# A minibinder against a right-handed beta helix protein

## The two helices and their connecting loop

The starting design is a 70-residue minibinder that lays its second helix across an aromatic patch on the target, with support from its first helix and the loop between them. The target is a right-handed beta helix domain-containing protein from a Marinimicrobia bacterium, and the sequence used may be a single domain of it. All complexes here are computer models, and all binding outcomes are predictions drawn from them rather than measurements.

Target: MRFILILLANICFTMSLQEAYNNASSFEEYDKYIILEPGQTYYGGLGIYEGDVFIDCKGSIIDLQNQNGIWIYADEDYLASLDIQYCNIINGAYYGISYSGISSGSVTNCNFYNNDIGIKPFDYSQVDIENCNFIDNLSYGLGIIGEYASVTINYSNSWGSENGDYWENCPG

Starting design: MKVEFRKVGNQYEIYLIDEDGGETLVATIDEEDREKVEKLAEELAASGLLTPQEAYEVAAFRVQKAEEEQ

Backbone model:
Amino acid sequence: MRFILILLANICFTMSLQEAYNNASSFEEYDKYIILEPGQTYYGGLGIYEGDVFIDCKGSIIDLQNQNGIWIYADEDYLASLDIQYCNIINGAYYGISYSGISSGSVTNCNFYNNDIGIKPFDYSQVDIENCNFIDNLSYGLGIIGEYASVTINYSNSWGSENGDYWENCPG
Amino acid sequence: MKVEFRKVGNQYEIYLIDEDGGETLVATIDEEDREKVEKLAEELAASGLLTPQEAYEVAAFRVQKAEEEQ
Repeated sequence: MRFILILLANICFTMSLQEAYNNASSFEEYDKYIILEPGQTYYGGLGIYEGDVFIDCKGSIIDLQNQNGIWIYADEDYLASLDIQYCNIINGAYYGISYSGISSGSVTNCNFYNNDIGIKPFDYSQVDIENCNFIDNLSYGLGIIGEYASVTINYSNSWGSENGDYWENCPG
Repeated sequence: MKVEFRKVGNQYEIYLIDEDGGETLVATIDEEDREKVEKLAEELAASGLLTPQEAYEVAAFRVQKAEEEQ
């Protein structure tokens, strides 16, 4: 049945994070300025590999469906960043959010539940983390890979990870 | 996981085929860009910073973006 299959109501309740990104407009210093709807669940991850992106989930859930999370990659040819806040990021098979290359950004007032790694900064990334909770992430709440990532973390808690809740470079 | 190029007219569709046989269309590129996209994707994946799927996604975008710039 085509009308039943169209799933228009399901689109409203099953919108992907990718669709929200695709539909976003620029605002101020951001090339993509994304405001999500409170009380909703957005499905799937997102690759960011050019431009400055802002996401305010307003307390909504990003359900990564045991797949890739949100990944930001930048190099000298295409700079990319993500500032993200007030999100509940769950069920990432490998990570909730990953920053690599020379990508940068901030993660503020977010909860990370049941991901393998909550936040995974590596390579030469630069990430500021503030007011985040990491709960029952399998490997790590914050897992910094390698020696070169520049990470600050404040006012954050982690609980229930098998290999430790924070990497040793945590300032706090 | 395998990367497969399927020719459709003057373009290639780039598919990733997982171990279950599931297929994901990652990008569509002009036929003439295949070599550029393969080379860039191999370089990106070799860094260890991107999976092959991510590397092809980024490579396809960048080759097309460079062509769109005047």

On helix 2, the binder's Glu54 lies against the target's Trp71 and hydrogen bonds to Asn68 and Tyr95. Binder residues Glu57 and Val58 cover the target's Tyr49 and Trp71. Farther along, the binder's Phe61, Arg62 and Lys65 meet the target's Tyr78, and Arg62 forms a salt bridge with its Asp75. Outside this helix, the binder's Leu44 and Leu50 rest on the target's Tyr73, and Leu49 on its Phe122.

Mutations always refer to the binder. Each mutant is built from and compared with the parent, the best design up to that point.

## Helix 2 at the target's Trp71

E54V+V58D gives a large predicted loss. Valine cannot make the hydrogen bonds from Glu54 to the target's Asn68 and Tyr95, while aspartate puts a charge where Val58 touches the target's Tyr49 and Trp71 rings. Either could be costly, but the mutant has no reliable modeled placement from which to judge.

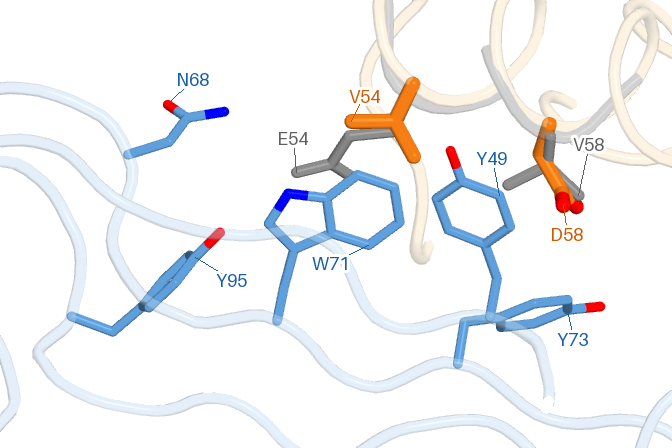
E54V+V58D overlaid on the parent's pose near the target's Tyr49, Asn68, Trp71 and Tyr95, with old side chains gray, new ones orange and target residues blue. Throughout, dashed lines are the polar contacts of just the one model drawn; the text goes by what most predictions agree on, which may be fewer bonds.

For E54K+F61L, the predicted loss is also large. Lysine replaces a hydrogen bond acceptor with a positively charged donor, and leucine removes the ring that lies against the target's Tyr49, Glu50 and Tyr78. The binder's position becomes uncertain, and the two effects cannot be separated.

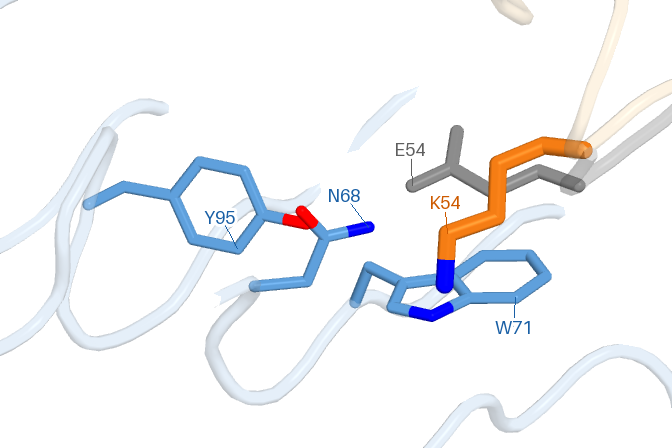
E54K overlaid on the parent's pose beside the target's Asn68, Trp71 and Tyr95.

E54D alone produces a large predicted loss, again without a dependable complex. Aspartate keeps the charge but is one methylene shorter. This suggests that Glu54 needs its full length to lie along the target's Trp71 and still reach Asn68 and Tyr95.

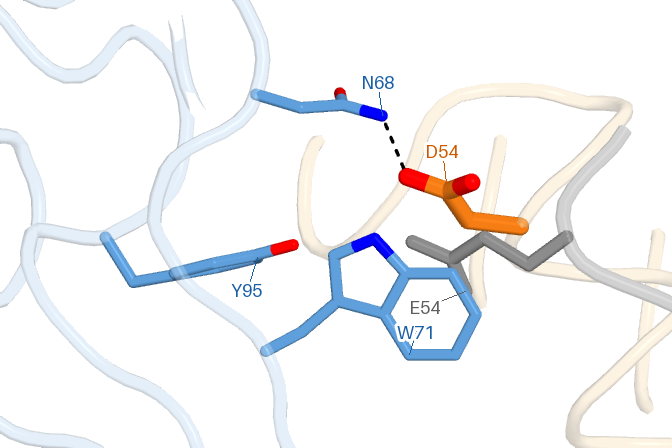
E54D with the target's Asn68, Trp71 and Tyr95.

## The loop and helix 2

L50E leaves predicted binding essentially unchanged. The leucine's contact with the target's Tyr73 gives way to a salt bridge with Lys120 and contact with Phe122, while the binder's Leu49 loses its own contact with Phe122. The exchanges seem to cancel, and the parent is kept.

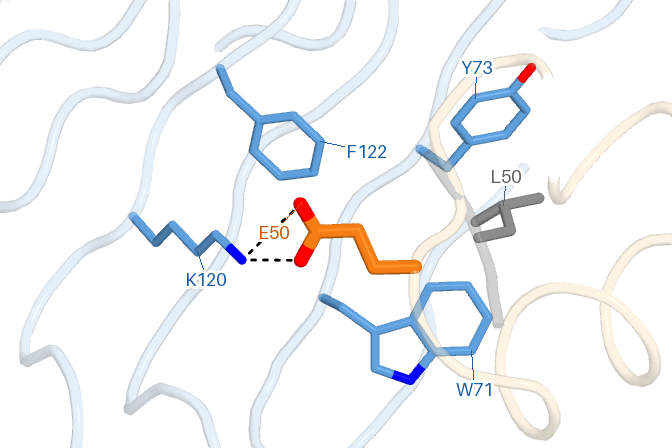
L50E among the target's Trp71, Tyr73, Lys120 and Phe122.

E57G+E69L brings a predicted loss, and the modeled placement is doubtful. Glycine gives up the hydrogen bond from Glu57 to the target's Tyr49 and its contacts with Tyr49 and Trp71, and it tends to destabilize helices. The binder's Glu69 only grazes the target's Tyr78, so position 57 is the likelier cause, though this pair cannot prove it.

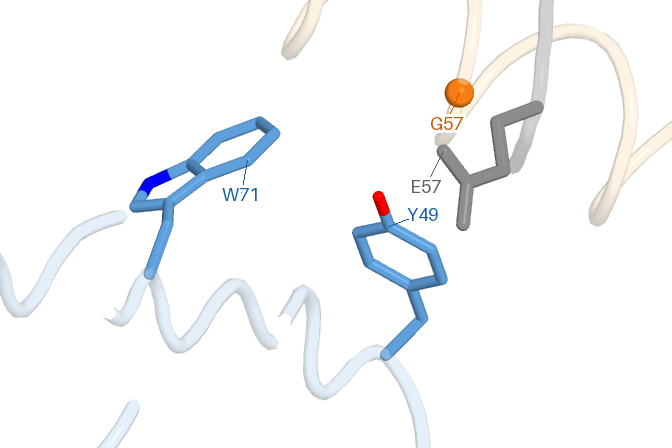
E57G beside the target's Tyr49 and Trp71.

On its own, E54V gives a predicted loss, with no trustworthy pose. A short nonpolar side chain apparently cannot replace glutamate's bonds to the target's Asn68 and Tyr95. The loss is smaller than with E54V+V58D, which suggests that Asp58 adds a penalty of its own.

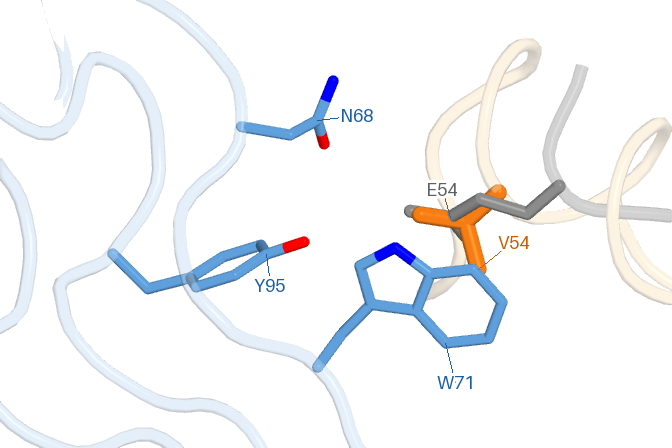
E54V with the target's Asn68, Trp71 and Tyr95.

A predicted loss follows E54D+E57G as well. It trims both glutamates that lie against the target's Trp71, probably disrupting their hydrogen bonds. The pair fares less badly than E54D alone, but neither complex is well defined, and the contacts cannot explain the difference.

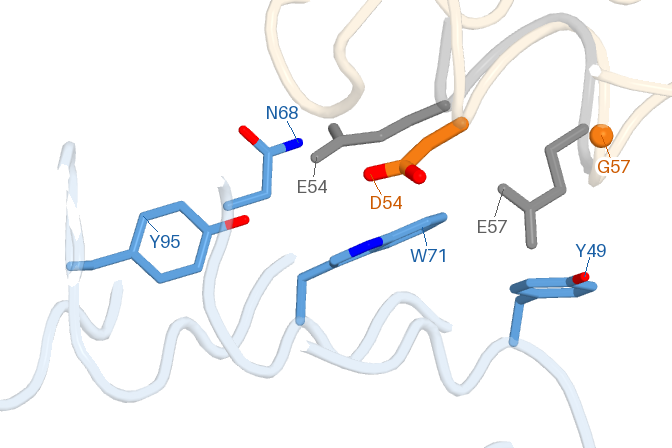
E54D+E57G overlaid on the parent's pose near the target's Tyr49, Asn68, Trp71 and Tyr95.

## Helix 1 and helix 2

E31A yields a predicted gain and becomes the parent. Neither glutamate nor alanine at this helix 1 position makes lasting contact with the target, and the binder's Glu54 even loses its hydrogen bond to the target's Asn68. Alanine favors helices and may help the fold, but the contacts do not account for the gain.

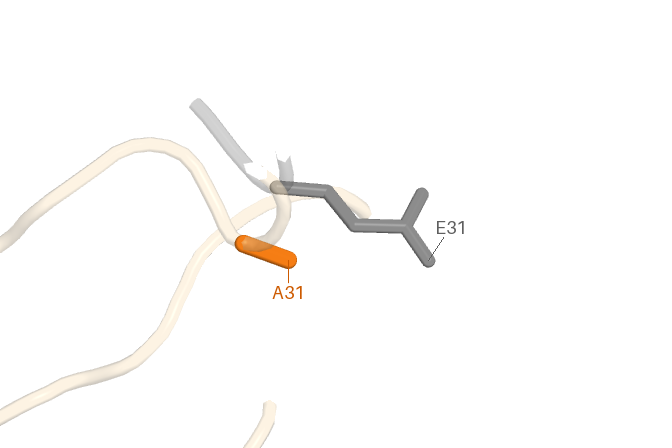
E31A, with no target residue near enough to be drawn.

On this new parent, E54D+F61N causes a large predicted loss and leaves the binding pose unresolved. Asparagine offers much less surface than Phe61 to the target's Tyr49, Glu50 and Tyr78. However, E54D alone was already very costly in the previous parent, so little can be concluded about Asn61.

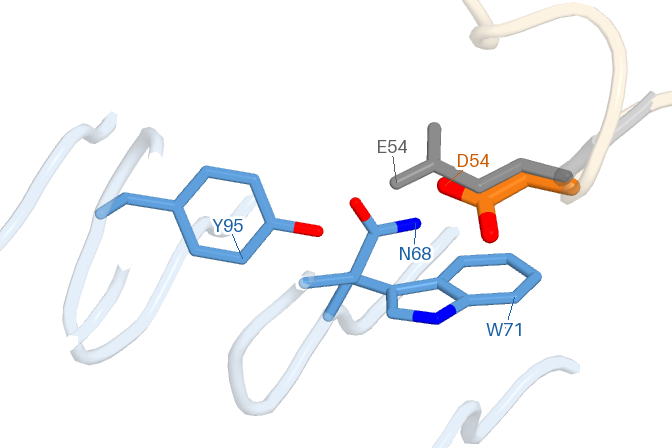
E54D overlaid on the parent's pose, with the target's Asn68, Trp71 and Tyr95.

With E57L comes a large predicted loss. Leucine still touches the target's Tyr49 but lacks glutamate's hydrogen bond to it, and the contact with Trp71 disappears. Even between aromatic rings, a more hydrophobic residue need not be better: this site appears to suit an unbranched stem with a polar tip.

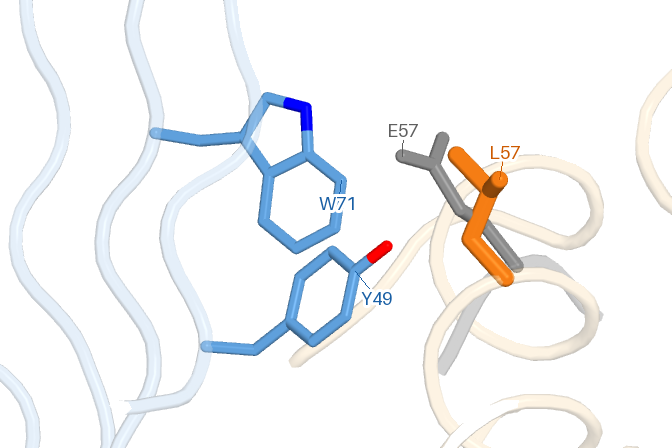
E57L beside the target's Tyr49 and Trp71.

## The surface around the target's Tyr73 and Phe122

L44I results in a predicted loss. Moving the side chain's branch closer to the backbone ends this helix 1 residue's steady contact with the target's Tyr73. The binder's Leu49 also loses the target's Tyr73 and Asp123, and Leu50 loses Trp71.

New contacts do appear: the binder's Thr51 and Glu54 hydrogen bond to the target's Asn68, and Val58 meets Tyr73. They apparently fail to make up for the disturbed cluster of leucines, and Leu44 stays.

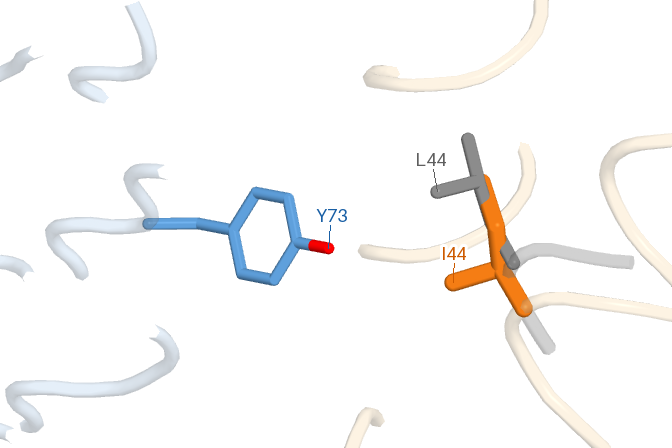
L44I next to the target's Tyr73.

L49E gives a predicted gain and is carried forward alongside E31A. In the parent, Leu49 touches the target's Tyr73, Phe122 and Asp123. Glutamate keeps Phe122, trades the others for Ser100, and hydrogen bonds to the backbone of Gly101. The binder's Glu54 also recovers its bond to the target's Asn68. A carboxylate is well suited to accepting a bond from a backbone NH, and that may help hold the loop in place.

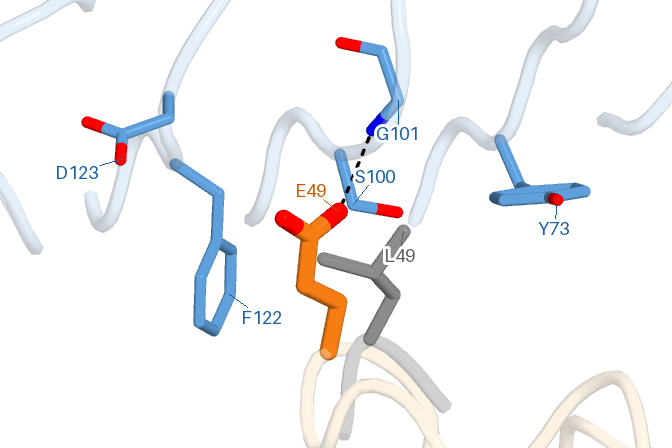
L49E among the target's Tyr73, Ser100, Gly101, Phe122 and Asp123.

## Along the face of helix 2

E54D+F61I shows a large predicted loss, with no convincing placement. It shortens the side chain that reaches the target's Asn68 and Tyr95 and removes the ring facing Tyr49 and Tyr78. As with Asn61, the accompanying Asp54 hides whatever Ile61 does.

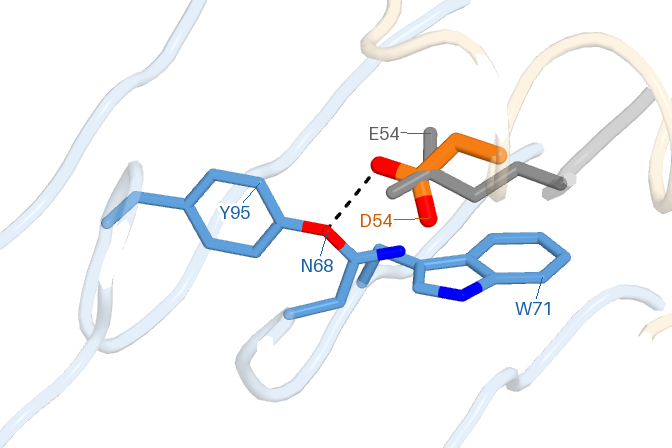
E54D near the target's Asn68, Trp71 and Tyr95.

The predicted loss for E54Y is large too, and no pose emerges clearly. Tyrosine can hydrogen bond, but its bulky, rigid ring probably cannot reproduce glutamate's fit against the target's Asn68, Trp71 and Tyr95. Shorter, nonpolar, positive and aromatic replacements have now all fared worse than Glu54.

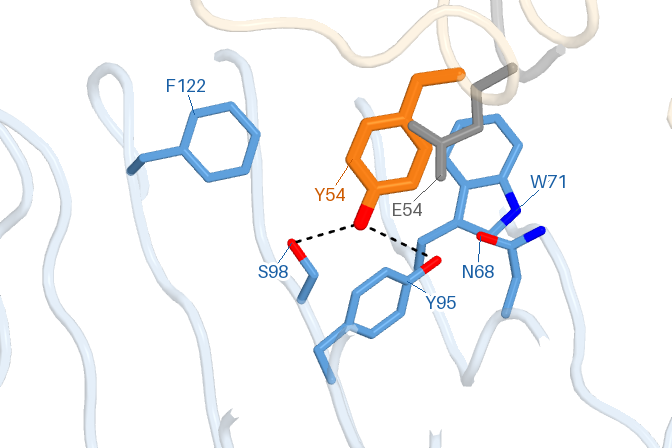
E54Y with the target's Asn68, Trp71, Tyr95, Ser98 and Phe122.

P52L+F61H produces a predicted gain and becomes the next parent. Position 52, at the start of helix 2, has no persistent target contact as either proline or leucine. His61 gives up phenylalanine's contact with the target's Tyr78, but stays against Tyr49 and Glu50 and adds a hydrogen bond to Glu50.

Nearby, the binder's Arg62 now lies against the target's Tyr49 and bonds to its backbone, and Glu69 bonds to the target's Tyr78. A ring that can donate a hydrogen bond plausibly suits this partly acidic site. Still, Leu52 may act through the shape of the helix, and neither mutation is tested alone.

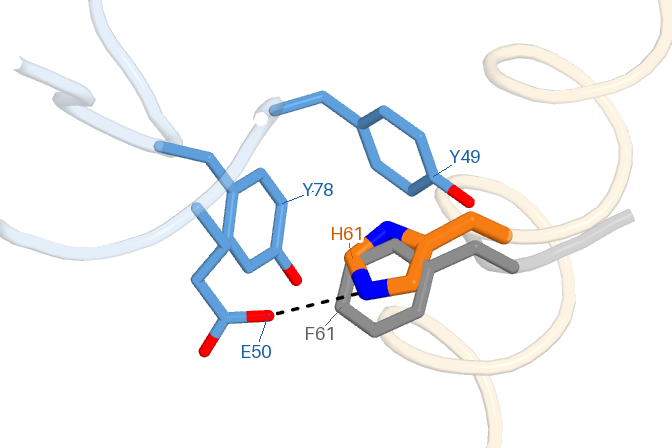
F61H beside the target's Tyr49, Glu50 and Tyr78.

## The loop between the helices

E49Q+L50F leads to a large predicted loss and is not kept. Gln49 still touches the target's Phe122 but loses Ser100 and the backbone bond to Gly101. Phe50 retains the target's Tyr73 but not Trp71. The binder's Leu44 also parts from Tyr73, although Thr51 gains contact with the target's Tyr94. The missing charge, the larger ring or both may unsettle the loop.

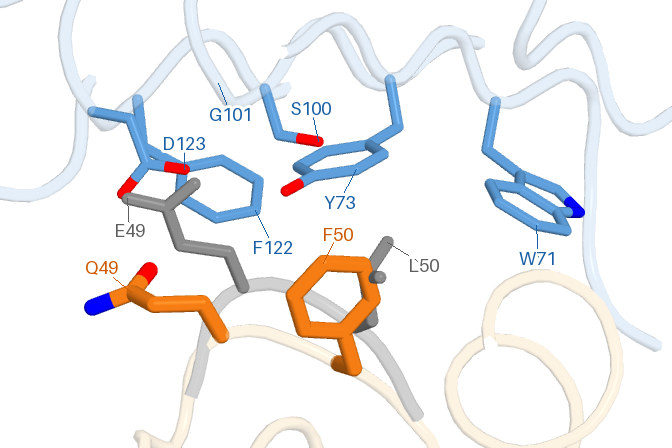
E49Q+L50F among the target's Trp71, Tyr73, Ser100, Gly101, Phe122 and Asp123.

## The complete interface

The best design is E31A+L49E+P52L+F61H. It shows a large predicted gain over the start, and its interface is modeled with confidence.

Final design: MKVEFRKVGNQYEIYLIDEDGGETLVATIDAEDREKVEKLAEELAASGELTLQEAYEVAAHRVQKAEEEQ

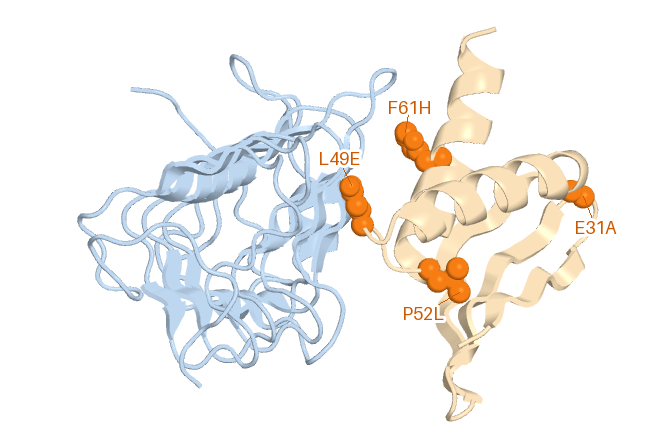
The final complex, with the target pale blue, the binder pale orange and side chains that differ from the start shown as orange spheres.

The predictions favor a helix that covers the target's aromatic rings while placing polar groups at their edges. At binder position 54 they favor glutamate, lying against the target's Trp71 and reaching Asn68 and Tyr95. At 57 they favor another glutamate, bonded to the target's Tyr49, and at 58 a nonpolar residue such as valine.

Toward the end of the helix, the favored design has His61 and Lys65 engaging the target's Glu50, Arg62 pairing with Asp75, and Glu69 bonding to Tyr78. In the binder's loop, the predictions favor Glu49 at the target's Gly101 backbone, with Leu50 and helix 1's Leu44 covering the target's Tyr73. Ala31 and Leu52 belong to the favored design but have no clear interface role.

The predictions argue against replacing Glu54, even with aspartate, and against removing the polar tip of Glu57. They also disfavor isoleucine at 44, the Gln49 and Phe50 combination, and probably an acidic residue at 58. Keeping a side chain's charge or hydrophobicity is not enough in these models: its length and branching must also fit the site.